Target, the chemotaxis protein CheX from Rhodobacterales: MNNHFDLPERLNHQGARHLYAALLGMPPGDTTLNAGGVTFVGGLALQVLLSAAAQWRSRGFRFDCLTMSPAFTDDIARMGVDPKELREIGSHAADYSCH

Starting antibody Fv, numbered sequentially along each chain (H: marks heavy, L: light, and unprefixed residues are the target's): VH: EVQLQESGPSLVKPSQTLSLTCSVTGDSITSESWSWIRKFPGNKLEYMGYISSRGNTYYHPSLKSRISITRDTSKNQHYLQLSSVTTEDTATYYCANRTLDYWGEGTLVTVSA VL: DIVLTQSPATLSVTPGDSVSLSCRASQSIRELLHWYQQKSHESPRLLIKYASELESGIPSRFSGSGSGTDFTLSINSVETEDFGMYFCQQNYDRPYTFGGGTKLEIK

This is the structural model for those sequences.
Amino acid sequence: MNNHFDLPERLNHQGARHLYAALLGMPPGDTTLNAGGVTFVGGLALQVLLSAAAQWRSRGFRFDCLTMSPAFTDDIARMGVDPKELREIGSHAADYSCH
Amino acid sequence: EVQLQESGPSLVKPSQTLSLTCSVTGDSITSESWSWIRKFPGNKLEYMGYISSRGNTYYHPSLKSRISITRDTSKNQHYLQLSSVTTEDTATYYCANRTLDYWGEGTLVTVSA
Amino acid sequence: DIVLTQSPATLSVTPGDSVSLSCRASQSIRELLHWYQQKSHESPRLLIKYASELESGIPSRFSGSGSGTDFTLSINSVETEDFGMYFCQQNYDRPYTFGGGTKLEIK
Repeated sequence: MNNHFDLPERLNHQGARHLYAALLGMPPGDTTLNAGGVTFVGGLALQVLLSAAAQWRSRGFRFDCLTMSPAFTDDIARMGVDPKELREIGSHAADYSCH
Repeated sequence: EVQLQESGPSLVKPSQTLSLTCSVTGDSITSESWSWIRKFPGNKLEYMGYISSRGNTYYHPSLKSRISITRDTSKNQHYLQLSSVTTEDTATYYCANRTLDYWGEGTLVTVSA
Repeated sequence: DIVLTQSPATLSVTPGDSVSLSCRASQSIRELLHWYQQKSHESPRLLIKYASELESGIPSRFSGSGSGTDFTLSINSVETEDFGMYFCQQNYDRPYTFGGGTKLEIK
């Protein structure tokens, strides 16, 4: 299964709830999120994304947040998150070895 | 830094089971998904399958009846078993993480009578 | 299965030349196309991820472009250490597949 989901324009508290519900409803499988239309990312939504990425990957599924808008990358960077953490490839930098 | 090393016999007879070990250093195998890839003579690459950090497996459909990927977390190793081999299974076998950012050195396995 | 077709099979060039390598997918794979280099007696090395993102530690003379079905790896001013095999790889859908490779060799 290859799931696709367009992230809502605003990943505020309500956007985070929408995202969480969408993720819960997905069948197991590789998943691609489209971040091209995002204009705002709040802290709760970012935590939902990071948790989902870790959960999917631990189950062996690809989890990629693609087509990141400038607003998306800027907002997550302000919260200390490198966009590479929401991309499957490259998430294994030196910091990953801290297991 | 993460390092991967394949080990196992370099010669296997037809109809036997090919068994390889991947030893991982610099990372815990439970923090990642680990895969096997092979390169045939003629430079054709095949993604054989993987084992997830939770122990779930994925296998290439053409190999599903013959392949097993397992792990031993206490030894930080994962394993490939390929049963009923033929000369067409002669290849260089690599272990890697699932997303193919780290690769082992590769080990040539020849299947010959 | 998603088939990746690489062309040309072989490129013979002189150091300093600029080259482009093609990879075409049998269906859209968005930007989920990754480029690997494999030199003689070495393991593959990731060069470009997500069609156009340069992997850390890879020289800036390498670049990638494309999305959907048509992808290009470009090497601006080939250096002697660049000769070897180049493979594209997709992880959009299972089974994950590689292209047949392009050999970059000295003229």

All structures and binding effects here are computed predictions, not measurements.

## Variant 1

L:Y50, in CDR-L2, lies against D64, L66, R87 and I89 and hydrogen-bonds to D64 and the backbone of E88 and I89. Does the L:Y50L variant still hold onto the target as well as the starting design?

No, its predicted hold is far weaker, and no reliable pose emerges. Leucine is hydrophobic but probably cannot replace the broad ring and its hydroxyl.

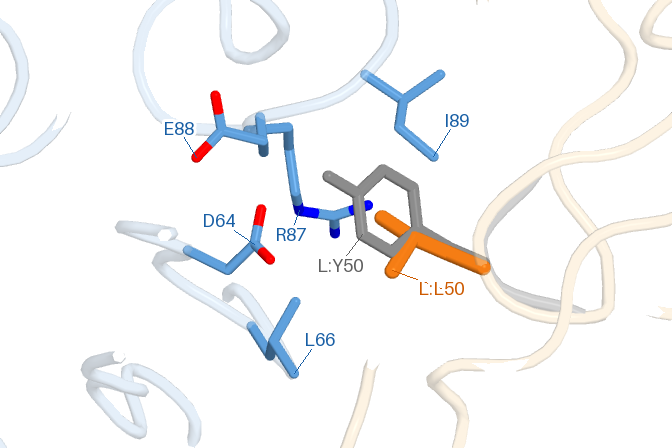
L:Y50L beside D64, L66 and R87 to I89, with the old side chain gray, the new one orange and target residues blue. Only one of the repeated predictions is pictured each time, with dashes for its possible hydrogen bonds; the description keeps to bonds found in a majority of the models.

## Variant 2

The starting design remains the current lead. Is L:Y50T, replacing the same tyrosine between D64 and I89, harmful or helpful?

Very harmful, by prediction, and the binder's placement becomes uncertain. Threonine has a hydroxyl but little reach, so both replacements suggest that the site needs tyrosine's size and shape.

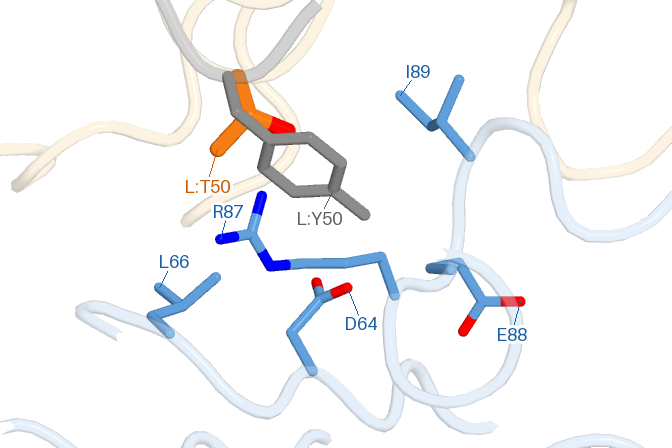
L:Y50T with D64, L66 and R87 to I89.

## Variant 3

H:D101, in CDR-H3, hydrogen-bonds to the backbone of G90. Does H:D101V hurt or help binding?

It hurts predicted binding badly, leaving no dependable pose. Valine's side chain cannot accept a hydrogen bond, and its branching may also disturb the loop.

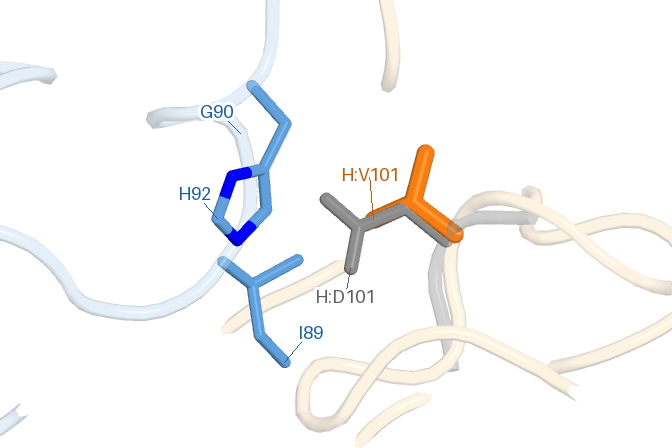
H:D101V near I89, G90 and H92.

## Variant 4

L:E53 forms a salt bridge with R87. Is the antibody a worse binder after L:E53N than the current lead?

Yes, it is expected to bind far worse, with no settled pose. Asparagine is shorter and neutral, so the charge pairing with R87 is the likely loss.

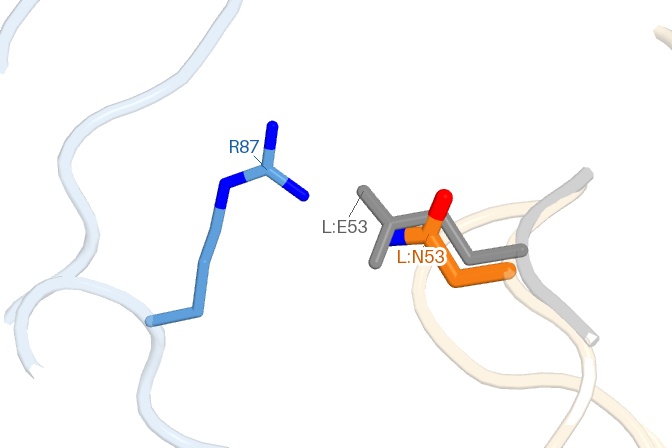
L:E53N opposite R87.

## Variant 5

H:N56, in CDR-H2, only grazes R59. What does H:N56S do to the strength of the complex?

It greatly weakens the modelled complex, whose arrangement becomes unclear. So faint a contact does not explain so large a drop.

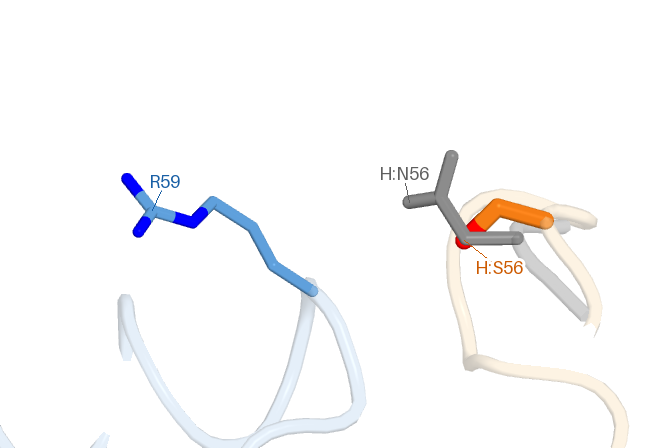
H:N56S next to R59.

## Variant 6

H:R98 makes a salt bridge with E88, L:K49 rests on I89 near the like-charged K84, and the backbone of L:N91 hydrogen-bonds to R62. Does H:R98Q + L:K49L + L:N91E sacrifice binding strength?

Yes, much predicted strength is lost, and no trustworthy pose remains. Removing the E88 salt bridge is a plausible cause, but no change is isolated.

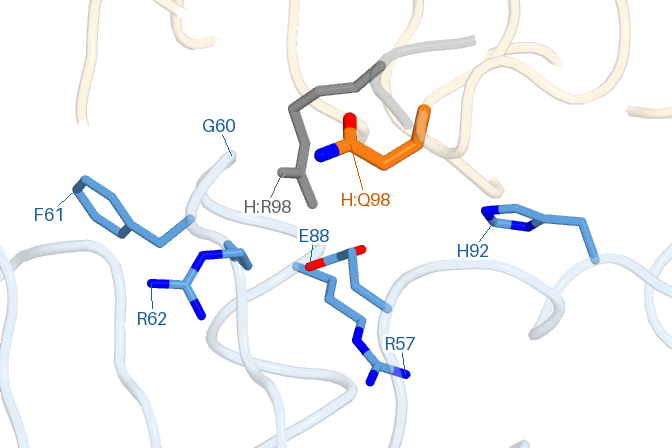
H:R98Q with R57, R62, E88 and H92.

## Variant 7

L:R30, in CDR-L1, hydrogen-bonds to T67. Does the L:R30V variant keep as good a grip?

No, the computed grip is much poorer and the pose unresolved. This edge of the site may need a long, polar side chain, which valine lacks.

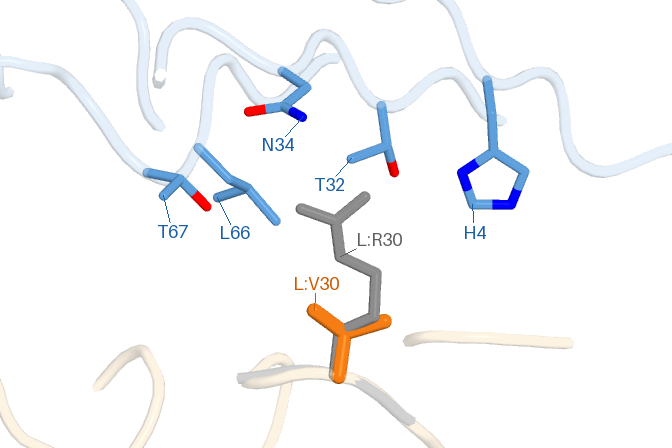
L:R30V near H4, T32, L66 and T67.

## Variant 8

H:S28 and H:T30 have no consistent target contact, while H:D101 bonds to the G90 backbone. Is H:S28N + H:T30L + H:D101S helpful or harmful?

Strongly harmful in the prediction, which finds no clear pose. Together with H:D101V, this suggests that the aspartate matters, though the other two changes may contribute.

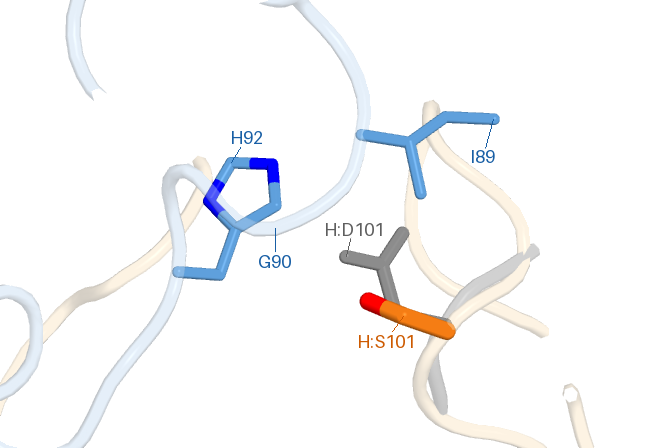
H:D101S beside I89, G90 and H92.

## Variant 9

H:S31 makes no lasting contact, H:R54 hydrogen-bonds to S58 and leans on S58 and R59, and H:T99 sits against E88 and I89. Does H:S31N + H:R54D + H:T99S help or hurt?

It hurts predicted binding severely, and the binder cannot be placed reliably. Shortening H:R54 and H:T99 may strip away packing that an acid near R59 cannot make up for, but the effects are inseparable.

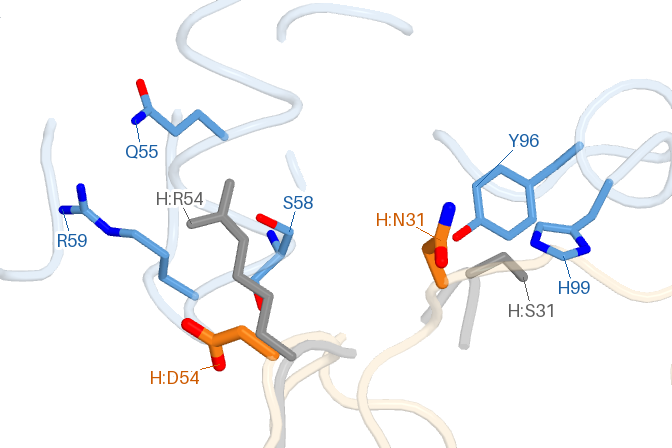
H:R54D and H:S31N with Q55, S58, R59 and Y96.

## Variant 10

H:D27, in CDR-H1, has no stable contact with the target. Does the antibody bind worse after H:D27L?

No, it is predicted to bind better, and this variant becomes the current lead. The leucine makes no regular contact either, and the only new feature is H:R54 nearing the like-charged R59. The contacts do not explain the gain.

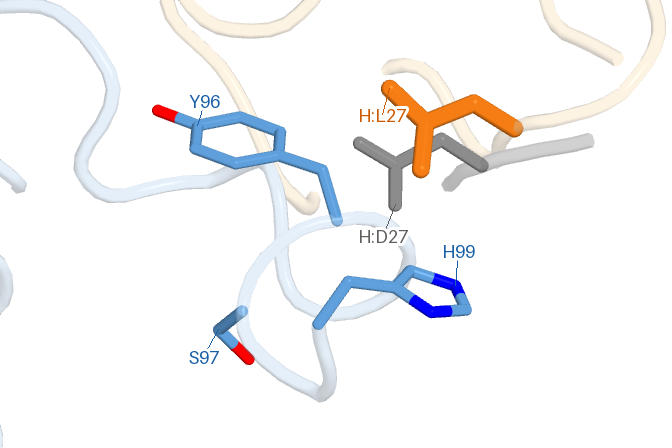
H:D27L with Y96, S97 and H99.

## Variant 11

In the current lead, H:N56 hydrogen-bonds to the R59 backbone, L:E55 has no persistent contact, and L:D93 brushes N2. What does H:N56S + L:E55L + L:D93E do to the complex?

It sharply weakens the predicted complex and leaves the pose in doubt. H:N56S was damaging alone and may suffice here, perhaps because serine is too short to reach R59.

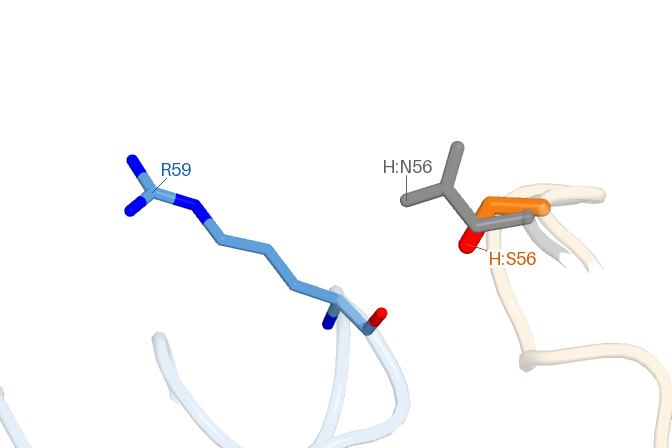
H:N56S beside R59.

## Variant 12

H:Y50, in CDR-H2, presses on G60 and hydrogen-bonds to its backbone. Does H:Y50Q cost binding strength?

No, predicted strength improves, and the change joins the current lead. Glutamine keeps the hydrogen bond without the ring's packing. Elsewhere, H:N97 settles against Y96 and H:R98 against the like-charged R57, while L:R94 loses its packing with F61. A slimmer polar group may let the heavy chain seat better.

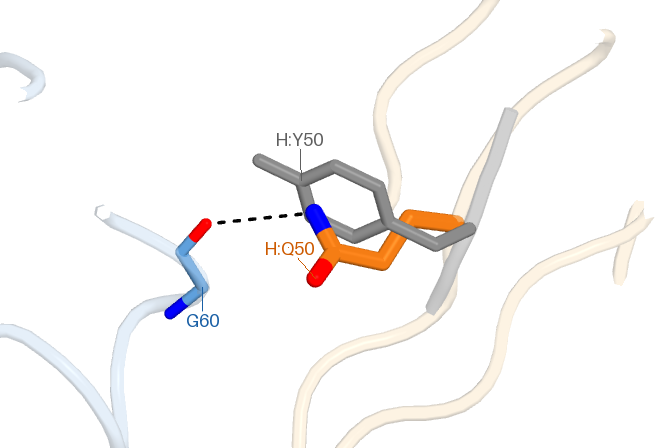
H:Y50Q next to G60.

## Variant 13

H:S33 skims R57, and H:N97 hydrogen-bonds to H92 and touches Y96. L:R30 now only brushes H4, T32, N34, L66 and T67. Does H:S33N + H:N97K + L:R30K hold on as well as the current lead?

Yes, the modelled hold is even better, and all three changes carry forward. H:N33 hydrogen-bonds to the R57 backbone and L:K30 to H4, whereas H:K97 merely grazes S91 and L:Y92 stops packing against N2. The new bonds may outweigh the losses, but no single change can take the credit.

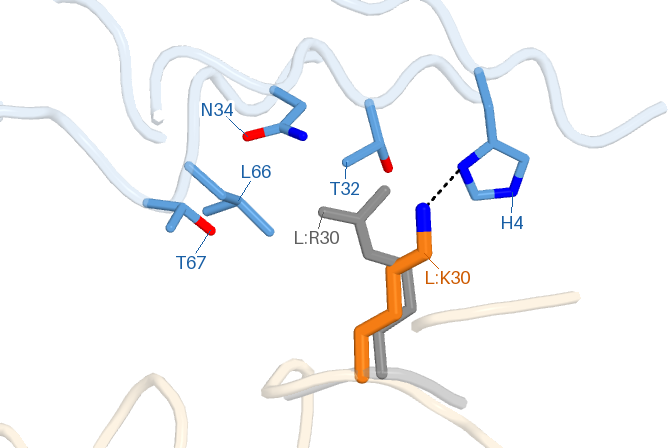
L:R30K among H4, T32, N34, L66 and T67.

## Variant 14

L:E31 lies against L66 and hydrogen-bonds to T67. Is L:E31L harmful or helpful?

Neither; it is roughly neutral in the prediction, and the current lead stays. Leucine keeps only a faint touch on T67, which suggests that the glutamate's contacts are dispensable.

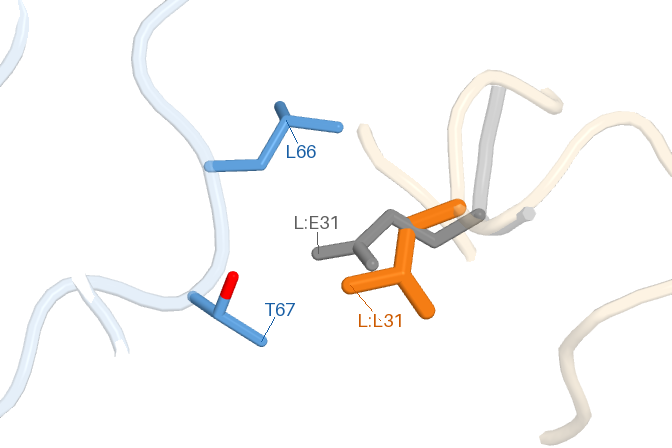
L:E31L beside L66 and T67.

## Variant 15

H:E32 now has no regular contact, and H:Y102 rests on Y96. L:R94 forms a salt bridge with D30 and hydrogen-bonds to the G60 backbone. Does H:E32M + H:Y102V + L:R94W hurt or help?

It hurts computed binding greatly, with no credible pose. Tryptophan cannot pair with D30's charge and valine offers Y96 no ring, but any of the three changes could be responsible.

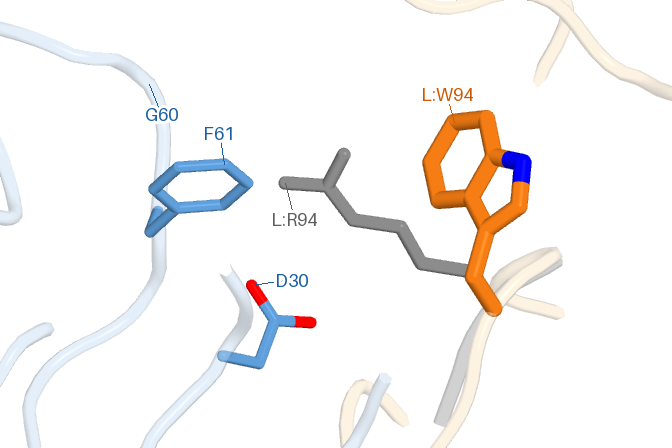
L:R94W with D30, G60 and F61.

## Variant 16

H:N33 hydrogen-bonds to the backbone of R57. Is the antibody a worse binder after H:N33W than the current lead?

No, it is predicted to bind about the same, and the asparagine stays. Tryptophan spreads over R57, G60, F61 and R62, and this packing apparently offsets the lost hydrogen bond.

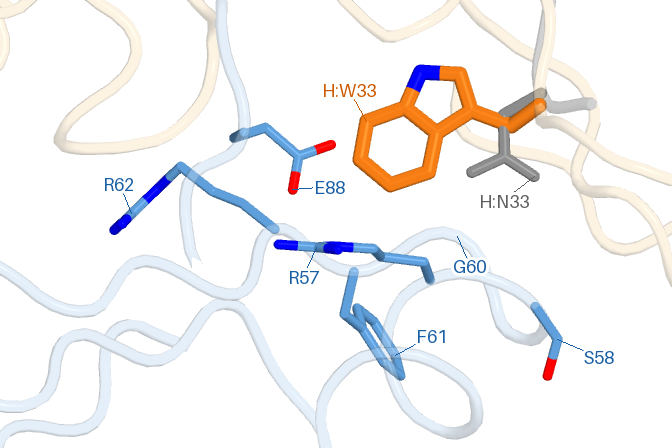
H:N33W against R57, G60, F61 and R62.

## What the target wants

The best design is variant 13, carrying H:D27L + H:S33N + H:Y50Q + H:N97K + L:R30K. It has a confidently modelled interface and is predicted to bind far better than the start.

Its sequence: VH: EVQLQESGPSLVKPSQTLSLTCSVTGLSITSENWSWIRKFPGNKLEYMGQISSRGNTYYHPSLKSRISITRDTSKNQHYLQLSSVTTEDTATYYCAKRTLDYWGEGTLVTVSA VL: DIVLTQSPATLSVTPGDSVSLSCRASQSIKELLHWYQQKSHESPRLLIKYASELESGIPSRFSGSGSGTDFTLSINSVETEDFGMYFCQQNYDRPYTFGGGTKLEIK

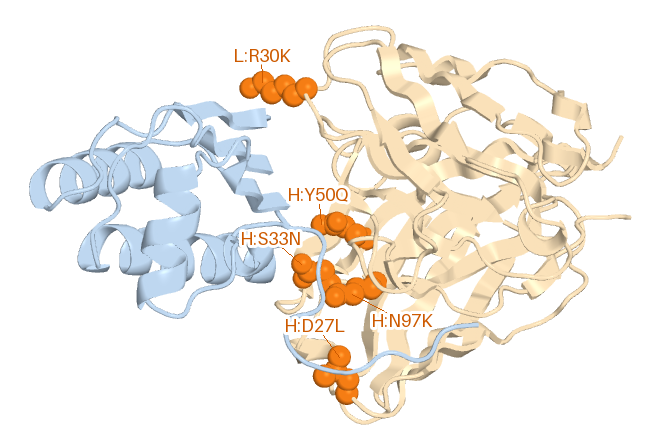
The whole final complex, with the target pale blue, the binder pale orange and side chains that differ from the start as orange spheres.

The predictions favor tyrosine at L:50, spanning D64, L66 and R87 to I89, with an acid at L:53 facing R87. They also support keeping the salt bridges from H:R98 to E88 and L:R94 to D30, and the packing of H:R54, H:T99 and H:Y102, although these were changed only in groups.

Along R57 to G60, the favored residues bond to the target's backbone: glutamine at H:50 and asparagine at H:33, where tryptophan does about as well. L:30 appears to suit a long, basic side chain, while L:31 tolerates leucine. Leucine is preferred to aspartate at H:27 for reasons the contacts leave open.

The predictions argue against smaller side chains at L:50, asparagine at L:53 and valine at L:30. They also favor leaving H:N56 and H:D101 alone, even though neither is a prominent contact in the final complex.